# A helical minibinder against the UBC core of E2 25

The target was the UBC core domain of ubiquitin-conjugating enzyme E2 25 from Caenorhabditis elegans.

Target sequence: TATDRLMKEIRDIHRSEHFKNGIYTFELEKEENLYQWWIKLHKVDEDSPLFEDMKKLKKDHNQDHLLFSFTFNEKFPCDPPFVRVVAPHINQGFVLGGGAICMELLTKQGWSSAYSIESCILQIAATLVKGRARISFDAKHTSTYSMARAQQSFKSLQQIHAKSGWY

The site lay along the domain's N-terminal helix and the strand and loops beside it. The binder was a helical miniprotein of 69 residues.

Starting binder sequence: NEEQEEKYMKFFIRLIAFEAEKTKNDTLFGKDYENLLDKVRNAKSLDEVLDYIDDFLEKISKKREAEKQ

In silico complex, binder last:
Amino acid sequence: TATDRLMKEIRDIHRSEHFKNGIYTFELEKEENLYQWWIKLHKVDEDSPLFEDMKKLKKDHNQDHLLFSFTFNEKFPCDPPFVRVVAPHINQGFVLGGGAICMELLTKQGWSSAYSIESCILQIAATLVKGRARISFDAKHTSTYSMARAQQSFKSLQQIHAKSGWY
Amino acid sequence: NEEQEEKYMKFFIRLIAFEAEKTKNDTLFGKDYENLLDKVRNAKSLDEVLDYIDDFLEKISKKREAEKQ
């Protein structure tokens, strides 16, 4: 079942070097839905402008991570997780309106049930850096992304890819 | 740390309890989920929880293969 696979994923995460080293952690104080995970990404490539932005975020706003939402359905791991950036607001980095992330592995066509959630987290970190992501410190971007807008942006992207034959 | 470990143990308990409720009328697997839930509720460490989950997942996998034959 999806729950059995989620148990396996959490177990594997707790035994992984990246988790033990604090590269990412869970936000456990927002445990409202067991099929919605809140992942804190604390570190990206230390040489990247994004990591410098993350240092500023911690210094100026007392937040030491990028916060992501992973939403699973009952078909997981056959269906990919739906992933969005929750906070802070990120410019570029393949991040779409609403916080959805433009990565083929997160689409149904590019997803494989053999992929781990840890690999998704690590690839998201790399993709943000590759896409030149920057944190927005603009005061008008104080709200978090919305789930509805993230879903709409992701759906529109999938439609464009289908027409072009991209999968 | 010890506080973070306890939080993860509680997360596993809730996840397993969720599935145990969904499968309470499943004559093949329902008791396996109930047994796992009892074990993890009585676990003294996260390592014990992970070990119980390992044993459970292996047992379930073997039962599903046996059902296909």

The target offered nonpolar side chains at Met7, Ile10, Phe19, Phe26, Leu28 and Leu34. Alongside them were His14, the basic Lys8, Arg11 and Arg15, and the acidic Asp4, Glu31 and Glu32. The binder approached mainly with helices 1 and 3.

A script chose the mutations, and each variant was built from and compared with the baseline, the best design up to that point. All structures and binding outcomes here were computed, and none was measured in an experiment.

## The surface around target His14 and Arg11

The binder mutation Tyr8→Asn raised computed binding. On helix 1, the tyrosine had rested against target His14, Phe19, Phe26 and Leu28 and hydrogen-bonded to the Phe26 backbone. Asparagine touched only His14, but binder Phe11 now reached that histidine too, and binder Phe18 met target Glu32. Removing a bulky ring may have let the neighbouring side chains settle more comfortably, so a residue with many contacts need not be the best fit. Asn8 entered the baseline.

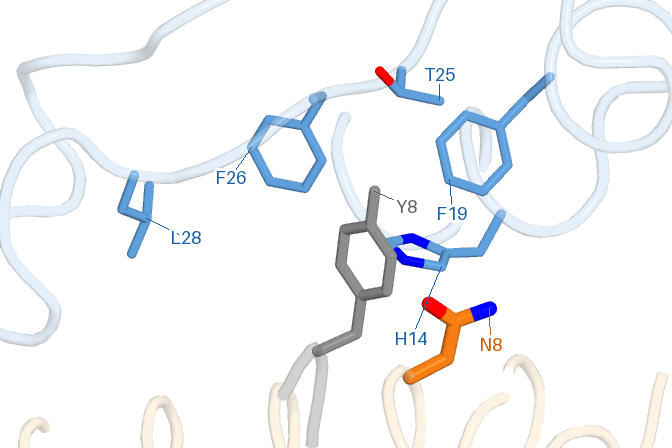
Binder Tyr8→Asn beside target His14, Phe19, Phe26 and Leu28, with the old side chain in gray, the new one in orange and target residues in blue. Throughout, dashed lines are the polar contacts of just the one model drawn; the text follows the consensus of the predictions, so the two can differ.

Ile53→Tyr and Phe56→Trp, together on binder helix 3, left the modelled interaction about as strong as before. Tyr53 kept the isoleucine's contact with target Arg11, while also lying against Met7 and hydrogen-bonding to its backbone. Trp56 touched Met7 as the phenylalanine had. However, binder Leu50 lost target Arg11 and binder Leu57 lost Met7, suggesting that the larger rings mostly redistributed the packing. Neither mutation was kept.

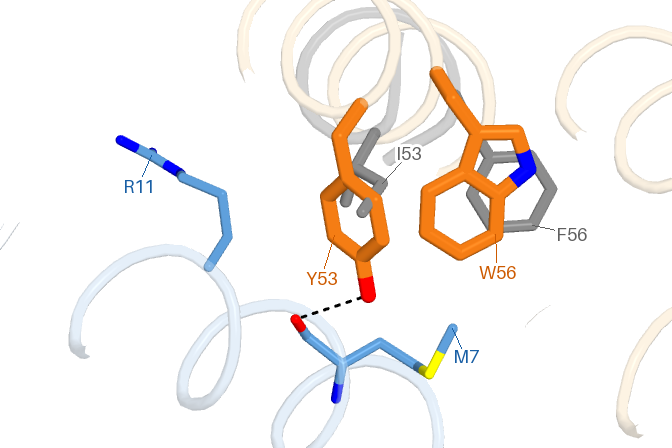
Binder Ile53→Tyr and Phe56→Trp with target Met7 and Arg11.

With Phe12→Leu and Ile53→Leu in the binder, computed binding went up. Phe12 had touched target Ile10 and His14, whereas Leu12 touched only His14. Position 53 stayed against target Arg11. Nearby, binder Leu15 took over from Phe11 at target Ile10, and binder Leu57 gained Arg11. Both mutations changed shape while preserving nonpolar character, which may have improved the fit, although their contributions could not be separated. Both were carried forward.

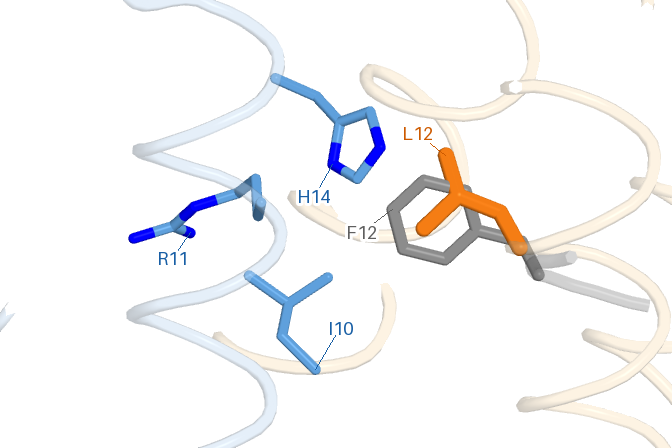
Binder Phe12→Leu near target Ile10, Arg11 and His14.

A variant combining binder Asn8→Arg and Phe18→Ala made the modelled interaction slightly weaker. Arg8 retained target His14 and extended to Phe19, adding packing and a hydrogen bond to its backbone. Ala18 still touched target Glu32 but lacked the ring's contact with Glu31, and binder Leu57 lost target Arg11. The lost packing, or the cost of ordering a flexible arginine, may have outweighed the gains. The baseline kept Asn8 and Phe18.

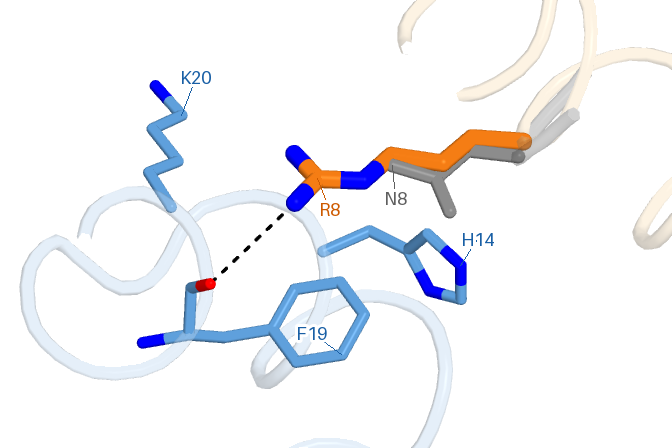
Binder Asn8→Arg with target His14, Phe19 and Lys20.

## The target's arginine pair and the interface margins

Computed binding fell sharply with binder Leu50→Trp and Asp54→Trp. In the baseline, Leu50 nestled among target Arg11, His14 and Arg15, while Asp54 formed salt bridges with both arginines. The variant could not be placed reliably on the target, so its contacts were unknown. Crowding by two large rings and loss of a complementary charge were both plausible causes. The pair was discarded.

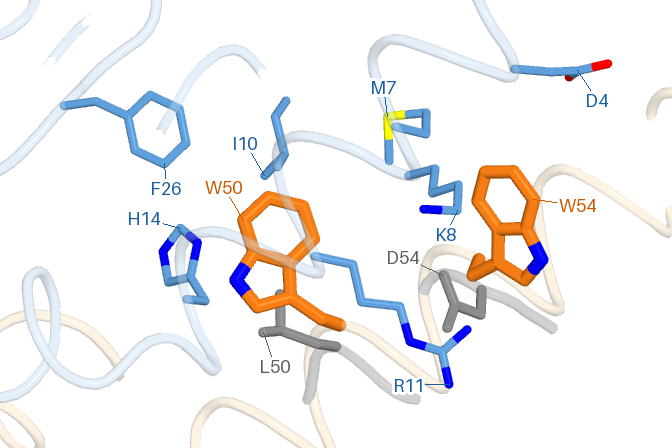
Binder Leu50→Trp and Asp54→Trp, with the old binder laid onto the new pose, near target Met7, Lys8, Arg11 and His14.

Binder Ile13→Val alone made the modelled interaction slightly stronger. Neither side chain at this helix 1 position made a lasting contact with the target, so the contacts did not explain the small gain. Val13 joined the baseline.

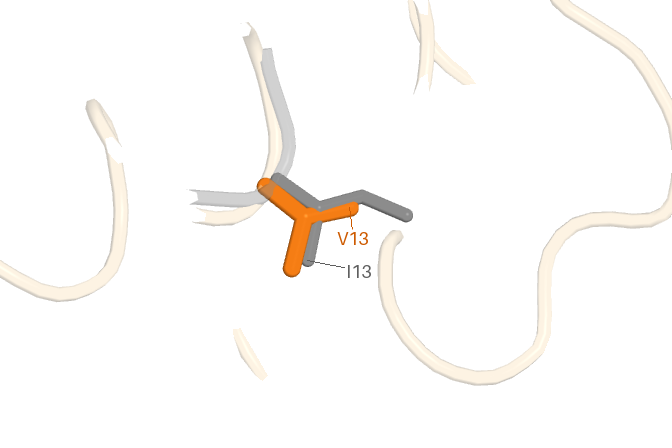
Binder Ile13→Val, with no target residue close enough to be drawn.

Pairing binder Lys22→His with Leu50→Tyr sent computed binding far down. Lys22, on helix 1, had hydrogen-bonded to the backbone of target Glu32, and Leu50 had occupied its niche by Arg11, His14 and Arg15. No dependable bound arrangement emerged for the variant. A second aromatic residue at position 50 again suggested limited room, though the change at position 22 could also have contributed. The baseline stood.

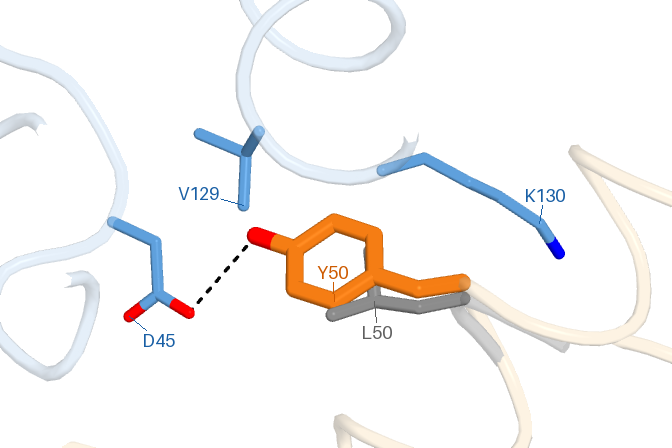
Binder Leu50→Tyr, with the old binder superposed on the new pose, beside target Asp45, Val129 and Lys130.

The modelled interaction got weaker with binder Lys22→Tyr and Asp54→Glu. Tyr22 exchanged the hydrogen bond to target Glu32 for contact with target Trp166. Glu54 preserved the packing against Arg11 and both salt bridges, while binder Leu15 and Phe18 lost target Ile10 and Glu31, respectively. Preserving the charge was therefore not enough in this variant, perhaps because of the missing hydrogen bond or a shift caused by the longer acid. Neither mutation was retained.

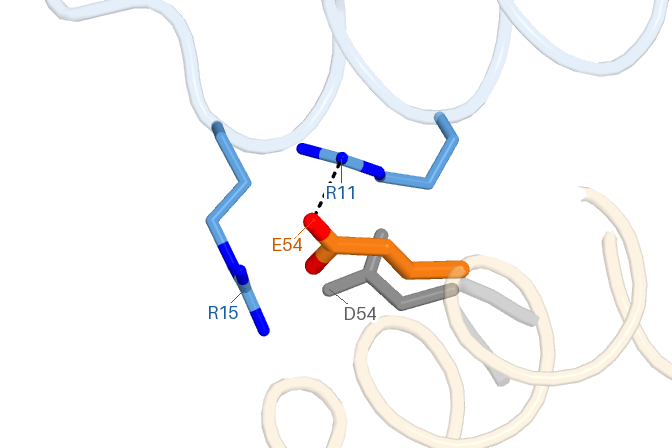
Binder Asp54→Glu facing target Arg11 and Arg15.

Binder Glu19→Leu with Leu50→Asn produced a large drop in computed binding. Glu19 had only grazed target Thr3, Met7 and Leu34, and its replacement settled against Met7. Asn50 kept target Arg11 but gave up His14 and Arg15. A small polar amide probably covered the histidine ring and the arginines' hydrocarbon segments less well than leucine, although this variant did not isolate that effect. It was set aside.

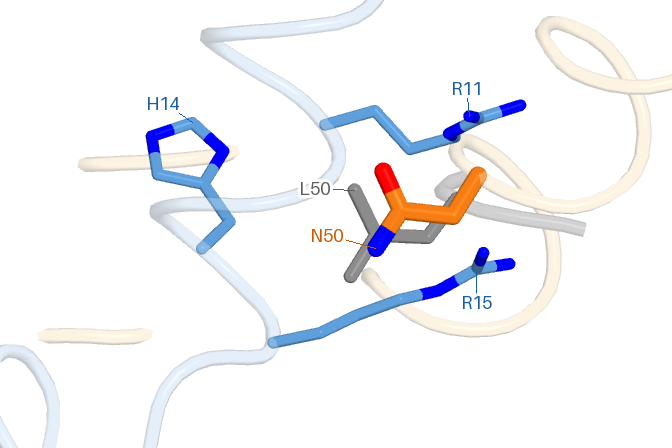
Binder Leu50→Asn with target Arg11, His14 and Arg15.

## Binder helix 3 along target Asp4, Met7 and Arg11

After binder Leu53→Tyr and Leu57→Gly, the modelled interaction was much weaker. Tyr53 added target Met7 to the existing Arg11 contact. Leu57 had spanned target Met7, Lys8 and Arg11, whereas glycine scarcely reached Arg11. Tyrosine at position 53 had been tolerated in an earlier combination, making glycine the likelier cause, since it both removes a packing side chain and tends to destabilize helices. Both leucines stayed in the baseline.

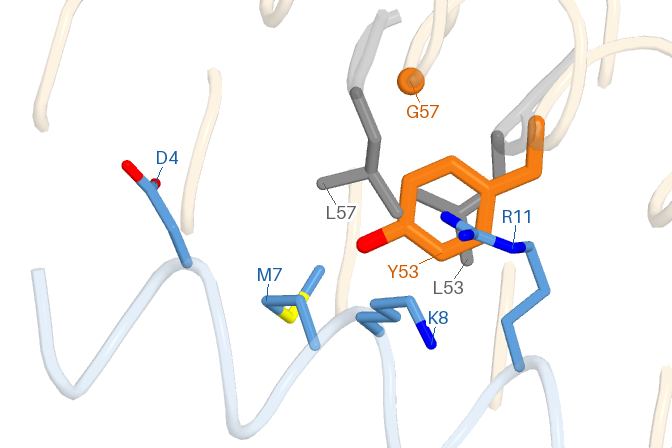
Binder Leu57→Gly and Leu53→Tyr opposite target Asp4, Met7, Lys8 and Arg11.

Leu57→Gln and Arg64→Ile in the binder lowered computed binding greatly. The first put a polar amide where leucine had covered target Met7, Lys8 and Arg11. The second removed an arginine that had touched target Thr1 and formed a salt bridge with Asp4. The variant's placement was too uncertain for new contacts to be read, and either change in chemistry could have been responsible. Neither was adopted.

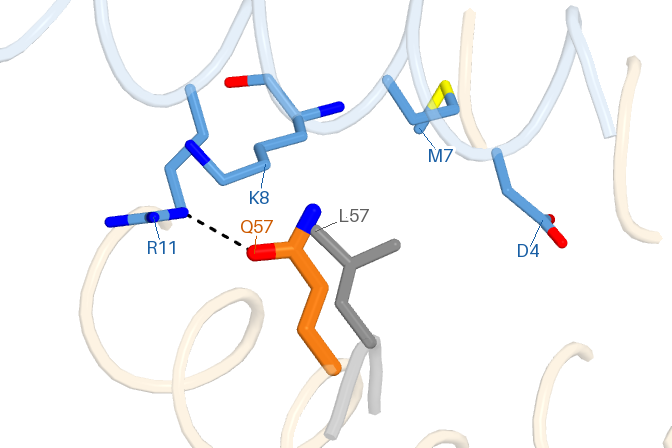
Binder Leu57→Gln near target Asp4, Met7, Lys8 and Arg11.

The single binder mutation Leu53→Asp made the modelled interaction far weaker. Leucine had lain against target Arg11, and with aspartate the complex had no trustworthy geometry. An acid beside an arginine can look attractive, but burying a carboxylate costs it its surrounding water. Position 53 apparently needed nonpolar bulk, with binder Asp54 already answering the arginine's charge. Leu53 was kept.

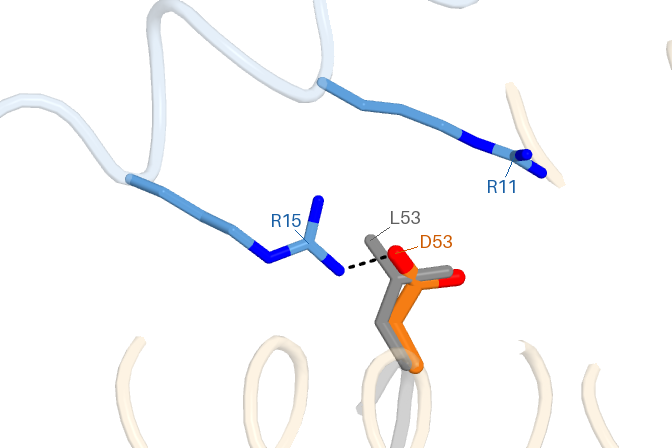
Binder Leu53→Asp, with the old binder overlaid on the new pose, alongside target Arg11 and Arg15.

## Binder helix 1 from target Phe19 to Leu34

Computed binding was essentially unchanged by binder Asn8→Asp. The similarly sized aspartate touched target His14 just as asparagine had. Elsewhere, binder Glu19 gained target Leu34, while binder Leu12, Leu15 and Phe18 lost target His14, Ile10 and Glu31, respectively. This position seemed to tolerate a negative charge without benefiting from it, and Asn8 remained.

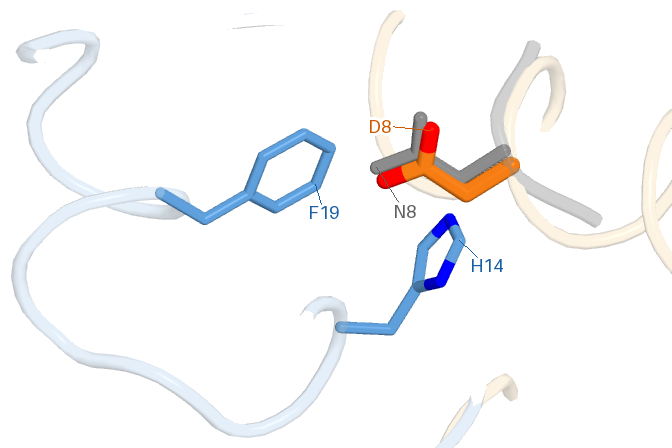
Binder Asn8→Asp beside target His14 and Phe19.

With binder Gln4→Arg and Glu19→Leu, the modelled interaction got stronger. Gln4 had made no consistent target contact, whereas Arg4 hydrogen-bonded to the backbone of target Phe19. Binder Leu19 sat against target Met7 and Leu34, a nonpolar patch that glutamate had merely brushed. Binder Arg14 also gained a salt bridge to target Glu32, although binder Lys22 lost its hydrogen bond there.

The arginine's reach and the leucine's nonpolar surface could each have helped, but neither was tested alone. Leu19's presence in this variant also pointed to Asn50 as the main cause of the earlier drop when those two were paired. Arg4 and Leu19 were both carried forward.

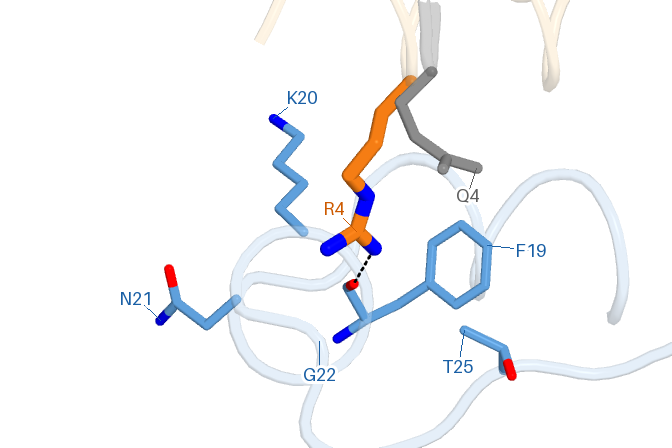
Binder Gln4→Arg near target Phe19, Lys20, Asn21, Gly22 and Thr25.

## The interface as a whole

The best design carried Gln4→Arg, Tyr8→Asn, Phe12→Leu, Ile13→Val, Glu19→Leu and Ile53→Leu. Its computed binding was far above that of the starting binder, and its interface was predicted with confidence.

Final binder sequence: NEEREEKNMKFLVRLIAFLAEKTKNDTLFGKDYENLLDKVRNAKSLDEVLDYLDDFLEKISKKREAEKQ

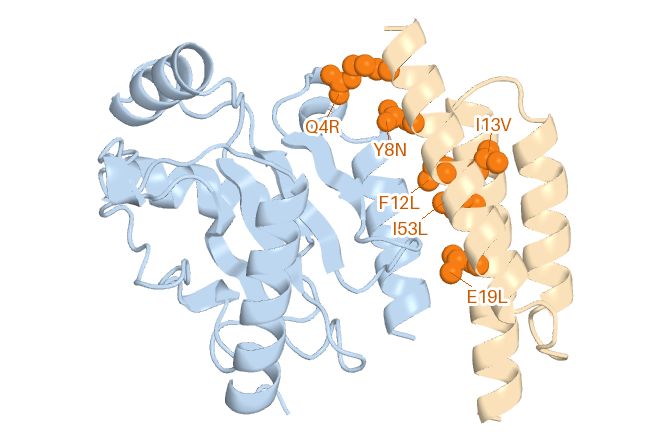
The final complex, with the target in pale blue, the binder in pale orange and side chains that differ from the start as orange spheres.

On binder helix 1, the predictions favored a nonpolar face, with Phe11, Leu12, Leu15 and Leu19 together covering target Met7, His14, Phe26, Leu28 and Leu34. A small polar residue, asparagine or aspartate, suited binder position 8 better than tyrosine. At the margins, binder Arg4 reached the backbone of target Phe19, binder Arg14 paired with Glu32, and binder Phe18 lay against Glu31 and Glu32.

On binder helix 3, the predictions favored leucines at 50, 53 and 57 around target Arg11, bordered by complementary charges. Binder Asp51 met target Arg15, Asp54 met both Arg11 and Arg15, and Arg64 met target Asp4. The clearest thing to avoid was aspartate at binder position 53. Paired mutations also argued, less directly, against aromatic or small polar residues at 50, glycine or glutamine at 57, and removal of the charges at 54 and 64. In these models, the target's basic helix was best matched by medium-sized nonpolar side chains packed against it, with acids alongside to meet the arginine tips.